The target is an L,D-TPase catalytic domain-containing protein from Hyphomicrobiales.

Target sequence: MRVHRQPDDTRKGIIVAENRTILCALGRSGPSVFKREGDGATPANRYLYPISGFFRADRVQRPKSALAFEALTPDDGWCDAPADANYNMPVKLPFGASHEVMTRQDKLYDIGIILDWNMPVAGRKRFGGSAIFFHLCKPGYTPTEGCIAVEEADMRWLLQYMTTDTRIFVHR

Starting minibinder sequence: DDFDEPKNPRIRKFILRLLRVLTQRALRRGDYDRVKELRRDYLAFFKDPEMRKAVRRVLREVLEEHRQ

This is the structural model for those sequences.
Amino acid sequence: MRVHRQPDDTRKGIIVAENRTILCALGRSGPSVFKREGDGATPANRYLYPISGFFRADRVQRPKSALAFEALTPDDGWCDAPADANYNMPVKLPFGASHEVMTRQDKLYDIGIILDWNMPVAGRKRFGGSAIFFHLCKPGYTPTEGCIAVEEADMRWLLQYMTTDTRIFVHR
Amino acid sequence: DDFDEPKNPRIRKFILRLLRVLTQRALRRGDYDRVKELRRDYLAFFKDPEMRKAVRRVLREVLEEHRQ
Repeated sequence: MRVHRQPDDTRKGIIVAENRTILCALGRSGPSVFKREGDGATPANRYLYPISGFFRADRVQRPKSALAFEALTPDDGWCDAPADANYNMPVKLPFGASHEVMTRQDKLYDIGIILDWNMPVAGRKRFGGSAIFFHLCKPGYTPTEGCIAVEEADMRWLLQYMTTDTRIFVHR
Repeated sequence: DDFDEPKNPRIRKFILRLLRVLTQRALRRGDYDRVKELRRDYLAFFKDPEMRKAVRRVLREVLEEHRQ
């Protein structure tokens, strides 16, 4: 599945998958080959692979997917502290280092997919970037902090074909 | 870029899922050198005997699934 930036706005993209085109939001800094923690960029010019998914079981039905999906709970966090041993990994709240709370007030994480950017064990790099997900968008496809974001109907359609072997390639 | 061995159960569960996914992908591609690297790296990462046992179990399960 290939993701192209829009000609007039590098923070918006077009996903081409299974002969369908799908609008998406990209990071506020657009696609980047040299992504770093906090730079707001979506990783580009390399394959990203789905690992597993998460969903808000209190808000949405479990997605039908070949990927493993786990229901989020209020004590689910994601560590984004580059110096912490738990960098770019799920954590239990309360947590003492910098992190996201996964049960957001908005709908962005009602359905999401963990992508294999900067993952443990070998090859994870401090400041290399964290929490690169494929998740739901805000109205108007407002930019992300580096994730790829789509509407819920498009997410559910993509999940019919997505596996852990699916290649997600963001063009610079 | 050495990271300490995590003790958090959710992290441990996630890392084992990651190992399963990466090993399955390597086997589907016939990349057996990659499987050996994954085994080496994950067993070096965990000192906890229960985690080392879990790593070996995941690898054994994935290899057995692949042979079928």

All structures and effects on binding here are computed predictions, presumably reasonable but never measured.

## Variant 1

How do the binder edits I11K and F45M affect binding strength?

Predicted strength is about unchanged, so the parent sequence, meaning the best design so far, stays. K11 hydrogen-bonds to target N86 but leaves V91, while M45 still rests on target V121.

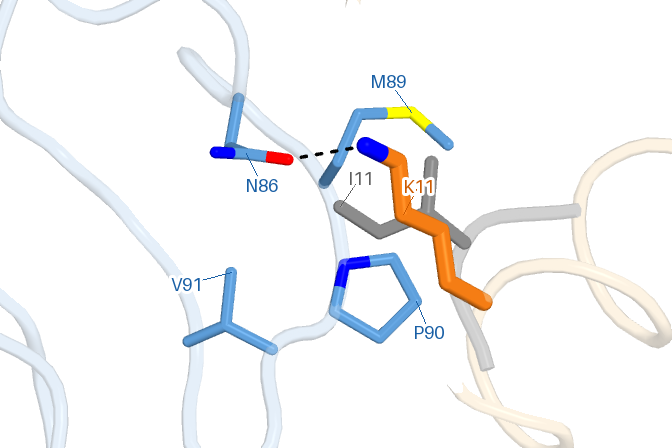
I11K beside target N86, M89 and V91, with the old side chain gray, the new one orange and target residues blue. These views use one predicted model apiece and draw its polar contacts as dashes; some don't hold up in repeat predictions, and the text doesn't count them.

## Variant 2

Is F3M a favourable edit for binding?

It is predicted to be neutral and is not kept. Methionine in this binder loop retains target R124 and trades A85, Y87 and R126 for M89 and P120, apparently an even exchange.

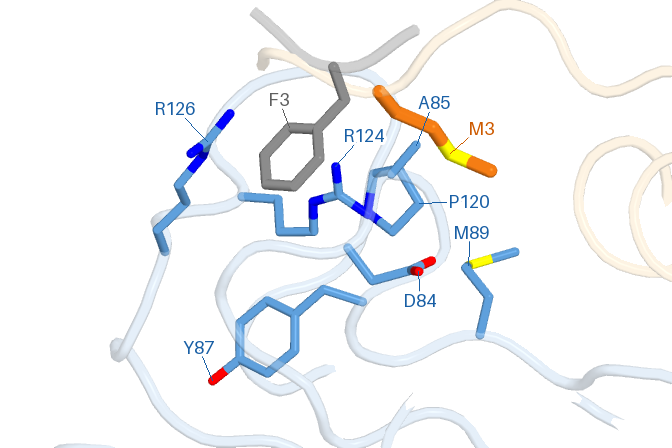
F3M among target Y87, M89, P120 and R124.

## Variant 3

Does the L18K and F45I variant gain or lose affinity?

It loses a great deal of predicted affinity, and its placement becomes uncertain. The original residues touch target I51, P120 and V121. A charge in that nonpolar patch may be costly, but neither edit is isolated.

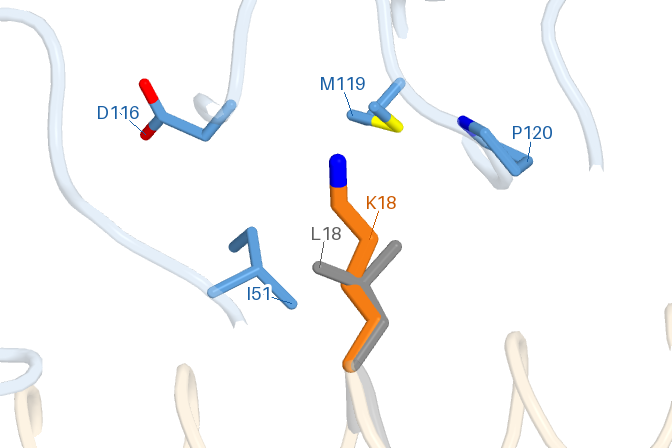
L18K laid onto the parent sequence's pose, near target I51, M119 and P120.

## Variant 4

After D4E, does binding go down?

No, predicted binding stays level, and D4 remains. Both acidic side chains only graze target A85, and losing the backbone hydrogen bond from binder D2 to target R126 has no evident cost here.

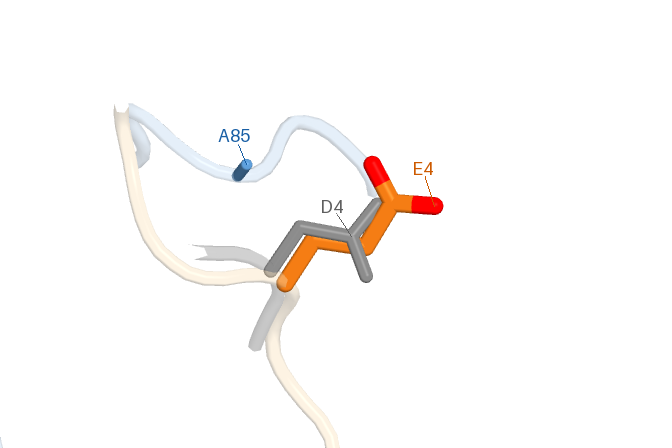
D4E beside target A85.

## Variant 5

What does R17L do to binding strength?

Modelled strength is essentially unaffected, so R17 stays. Either residue merely brushes target S52 from the first helix, suggesting a peripheral position.

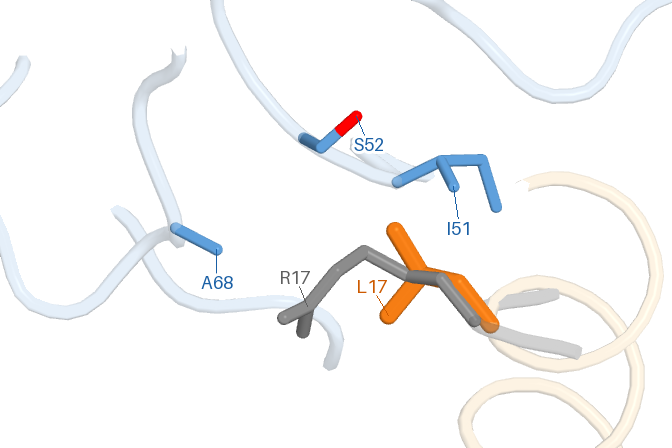
R17L near target I51, S52 and A68.

## Variant 6

Could you say whether V21W favours binding?

No, it is predicted to be strongly unfavourable. Valine in the first helix sits against target T164, whereas the variant has no reliable placement. Tryptophan is probably too bulky here.

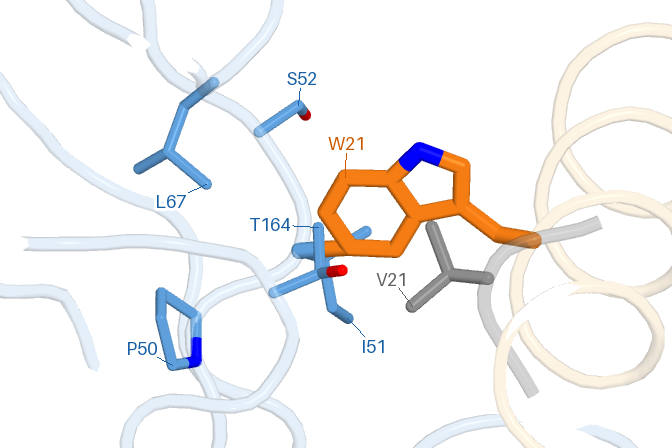
V21W near target P50, I51 and T164.

## Variant 7

Do N8D and R10G together gain or lose affinity?

They gain predicted affinity, and both enter the parent sequence. Neither new residue touches the target steadily, and R10's salt bridges to target D75 and D76 disappear. The contacts do not explain the gain.

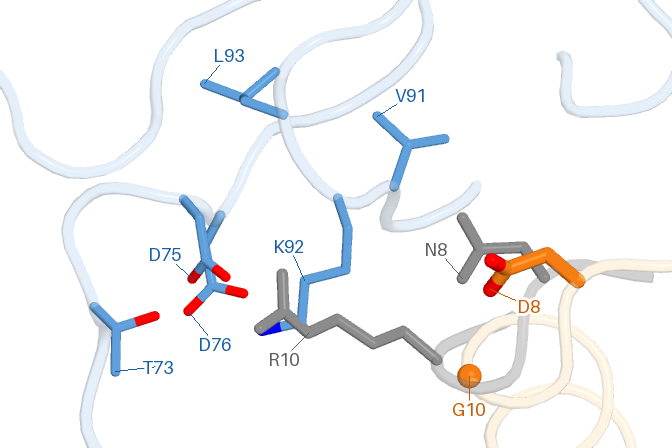
N8D and R10G near target D75, D76, V91 and K92.

## Variant 8

Does binding drop with D2Y?

No, it is expected to stay level, and D2 remains. The hydrogen bond to target R126 survives, presumably because it uses the binder's backbone.

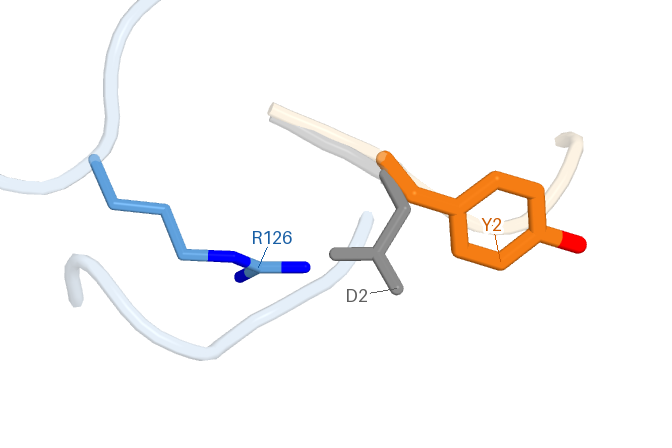
D2Y beside target R126.

## Variant 9

What is the impact of D2N on binding strength?

Computed strength is about the same, and the edit is set aside. Asparagine also keeps the backbone bond to target R126, so the charge here seems dispensable.

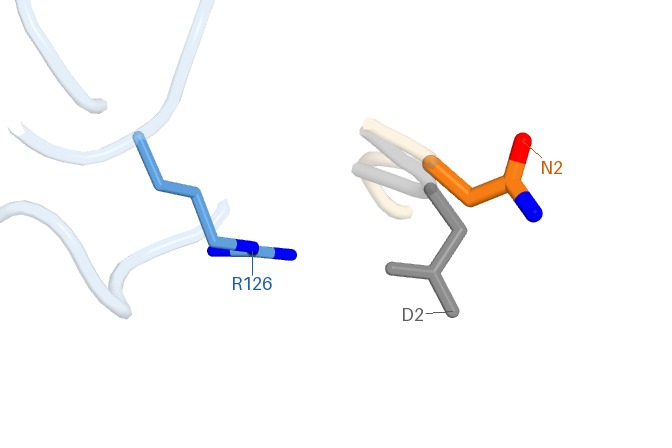
D2N beside target R126.

## Variant 10

Are I11L and R28A favourable for binding?

No, the pair is predicted to be very unfavourable. L11 still meets target N86 and M89, but A28 gives up a hydrogen bond to target T164 and a salt bridge to D165. That is a plausible cause, though binder D1 also lets go of target K125 and R126.

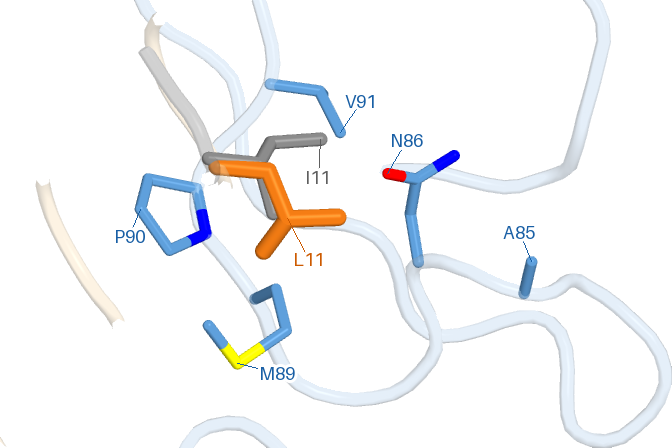
I11L near target N86 and M89.

## Variant 11

Does the L18E variant gain or lose affinity?

It loses modelled affinity. Glutamate hydrogen-bonds to the backbone of target V121 but abandons I51 and M119. As with L18K, charge seems a poor substitute for leucine's nonpolar packing.

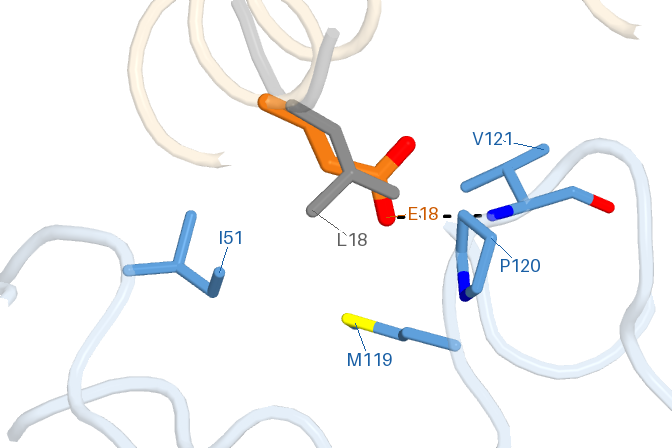
L18E among target I51, M119, P120 and V121.

## Variant 12

After R17M, does binding weaken?

No, predicted binding holds level, and R17 remains. Methionine settles against target I51, where arginine only skims S52 and E70, but brings no clear benefit.

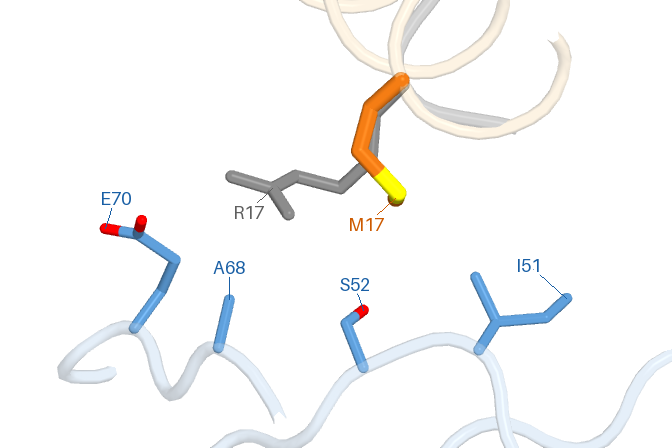
R17M near target I51, S52 and E70.

## Variant 13

How does I15A affect binding strength?

Predicted strength increases, and the edit joins the parent sequence. Alanine in the first helix largely withdraws from target M89, while binder P6 and D8 gain contact with target N86, and D8 with V91. The smaller side chain may let the preceding loop sit closer.

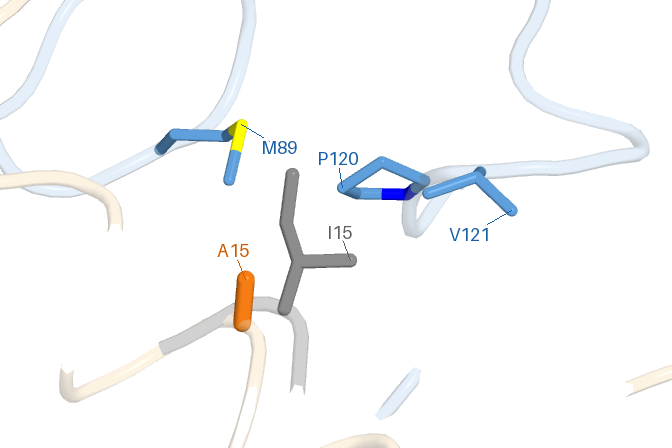
I15A near target M89, P120 and V121.

## Variant 14

Would F3R with D4L be favourable for binding?

No, the prediction is strongly unfavourable. R3 loses phenylalanine's contacts with target Y87, R124, K125 and R126, while L4 only grazes target N86. The binder shifts, and its D1 and D2 release target R126. That basic patch may repel arginine, though either edit could contribute.

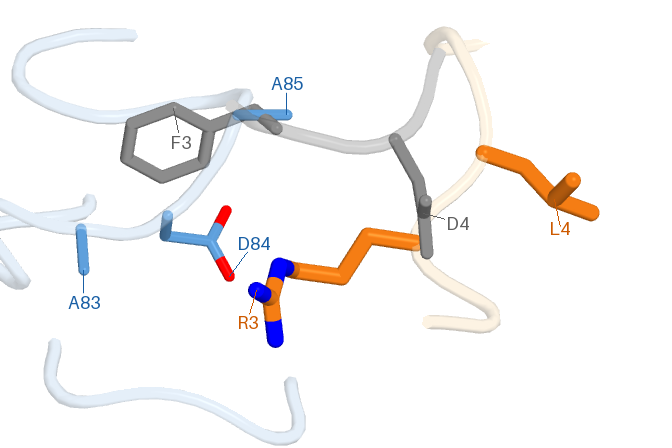
F3R and D4L near target A83, D84 and A85, with the old binder laid onto the new pose.

## Variant 15

Does D4M gain or lose affinity against the parent sequence?

It loses predicted affinity. Position 4 hardly meets the target either way, yet binder D1 and D2 lose their hydrogen bonds to target R126. Since glutamate is tolerated, negative charge here may help indirectly.

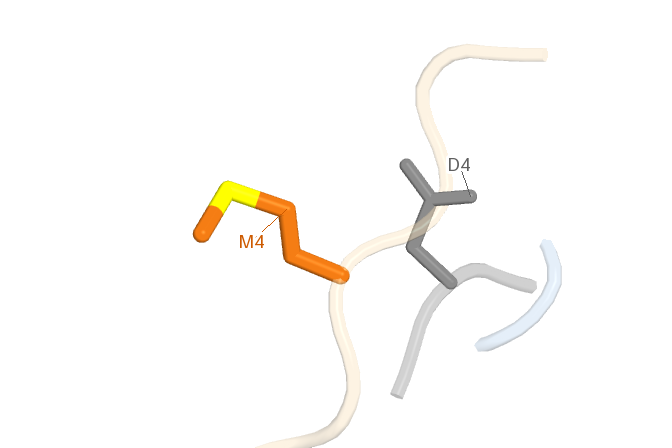
D4M, with the old binder laid onto the new pose.

## Variant 16

With D1G and D8L, does binding go down?

Yes, predicted binding falls sharply. G1 loses hold of target K125 and R126. L8 still touches target V91 and F95 but lacks the hydrogen bonds to N86 and K92. Either loss could be responsible.

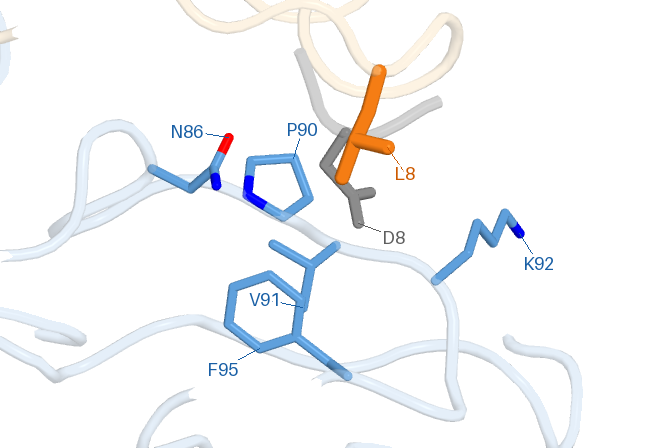
D8L near target N86, V91, K92 and F95.

## Variant 17

What do R28M and R29K do to binding strength?

Computed strength decreases. M28 touches target D165 without arginine's salt bridge or its hydrogen bond to T164, and K29 loses the hydrogen bond to target Y49. These polar links probably matter, though the edits are not separated.

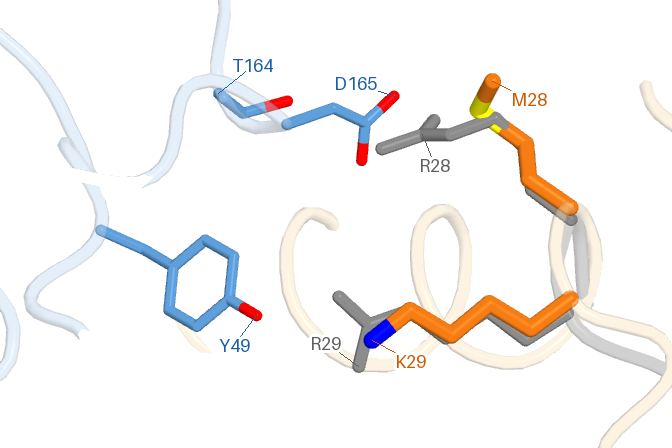
R28M and R29K near target Y49, T164 and D165.

## Variant 18

Is F3Y favourable for binding?

No, it is predicted to be highly unfavourable. Tyrosine hydrogen-bonds to the backbone of target P82 and trades K125 for D84, while binder P6, D8 and P9 lose contacts. Accommodating the hydroxyl may pull the loop out of place.

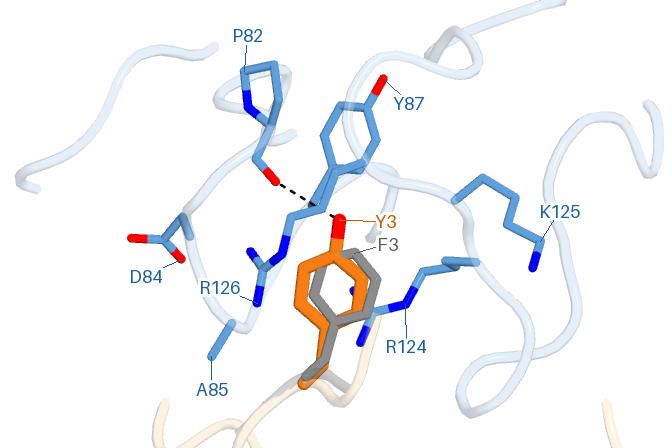
F3Y among target P82, D84, Y87 and R126.

## Variant 19

Does the I11A variant gain or lose affinity?

It gains predicted affinity and becomes the parent sequence. Alanine keeps the contacts with target N86 and M89 and adds a backbone-to-backbone hydrogen bond with P90. A small side chain probably lets the main chains approach.

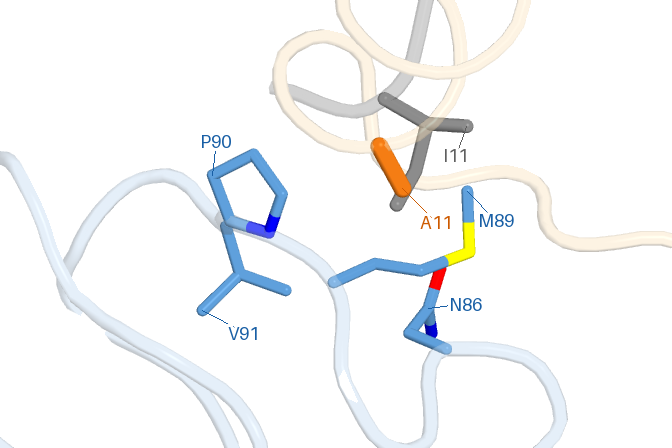
I11A near target N86, M89 and P90.

## What does this target want from a binder?

The best design carries N8D, R10G, I11A and I15A. Its interface is confidently modelled, and it is predicted to bind far better than the start.

Final sequence: DDFDEPKDPGARKFALRLLRVLTQRALRRGDYDRVKELRRDYLAFFKDPEMRKAVRRVLREVLEEHRQ

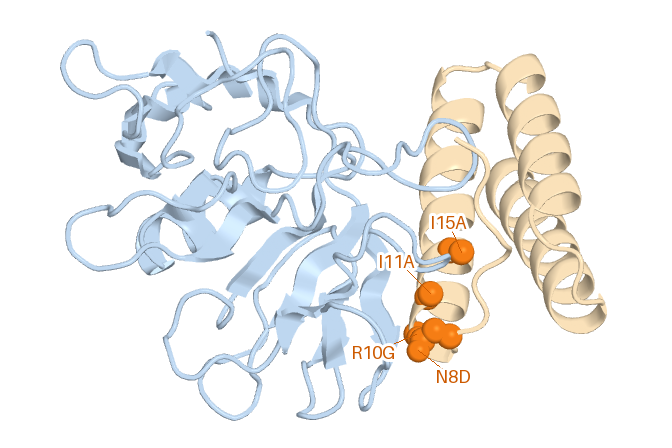
The final complex, with the target pale blue, the binder pale orange and side chains that differ from the start as orange spheres.

The predictions favour an opening loop that lies close to the target. Binder D1, F3 and the backbone of position 2 hold the region around target R126, while binder P6 and D8 meet target N86. Position 2 tolerates varied side chains, and position 4 does best when acidic. Position 3 suits phenylalanine, with methionine tolerated in the starting design.

Along the first helix, they favour alanine at 11 and 15, near target M89, and nonpolar L18 against target I51 and P120. Compact V21 fits target T164, and binder R28 and R29 pair with target D165, although these arginines are only edited in pairs of edits. Binder K13, F14, R25 and Y42 also contact the target but are untested, and F45 rests on target V121.

The predictions argue against charge at binder position 18, bulk at 21, tyrosine and perhaps arginine at 3, and nonpolar residues at 4. They also disfavour removing D1 and D8 together or giving up the salt bridge at 28.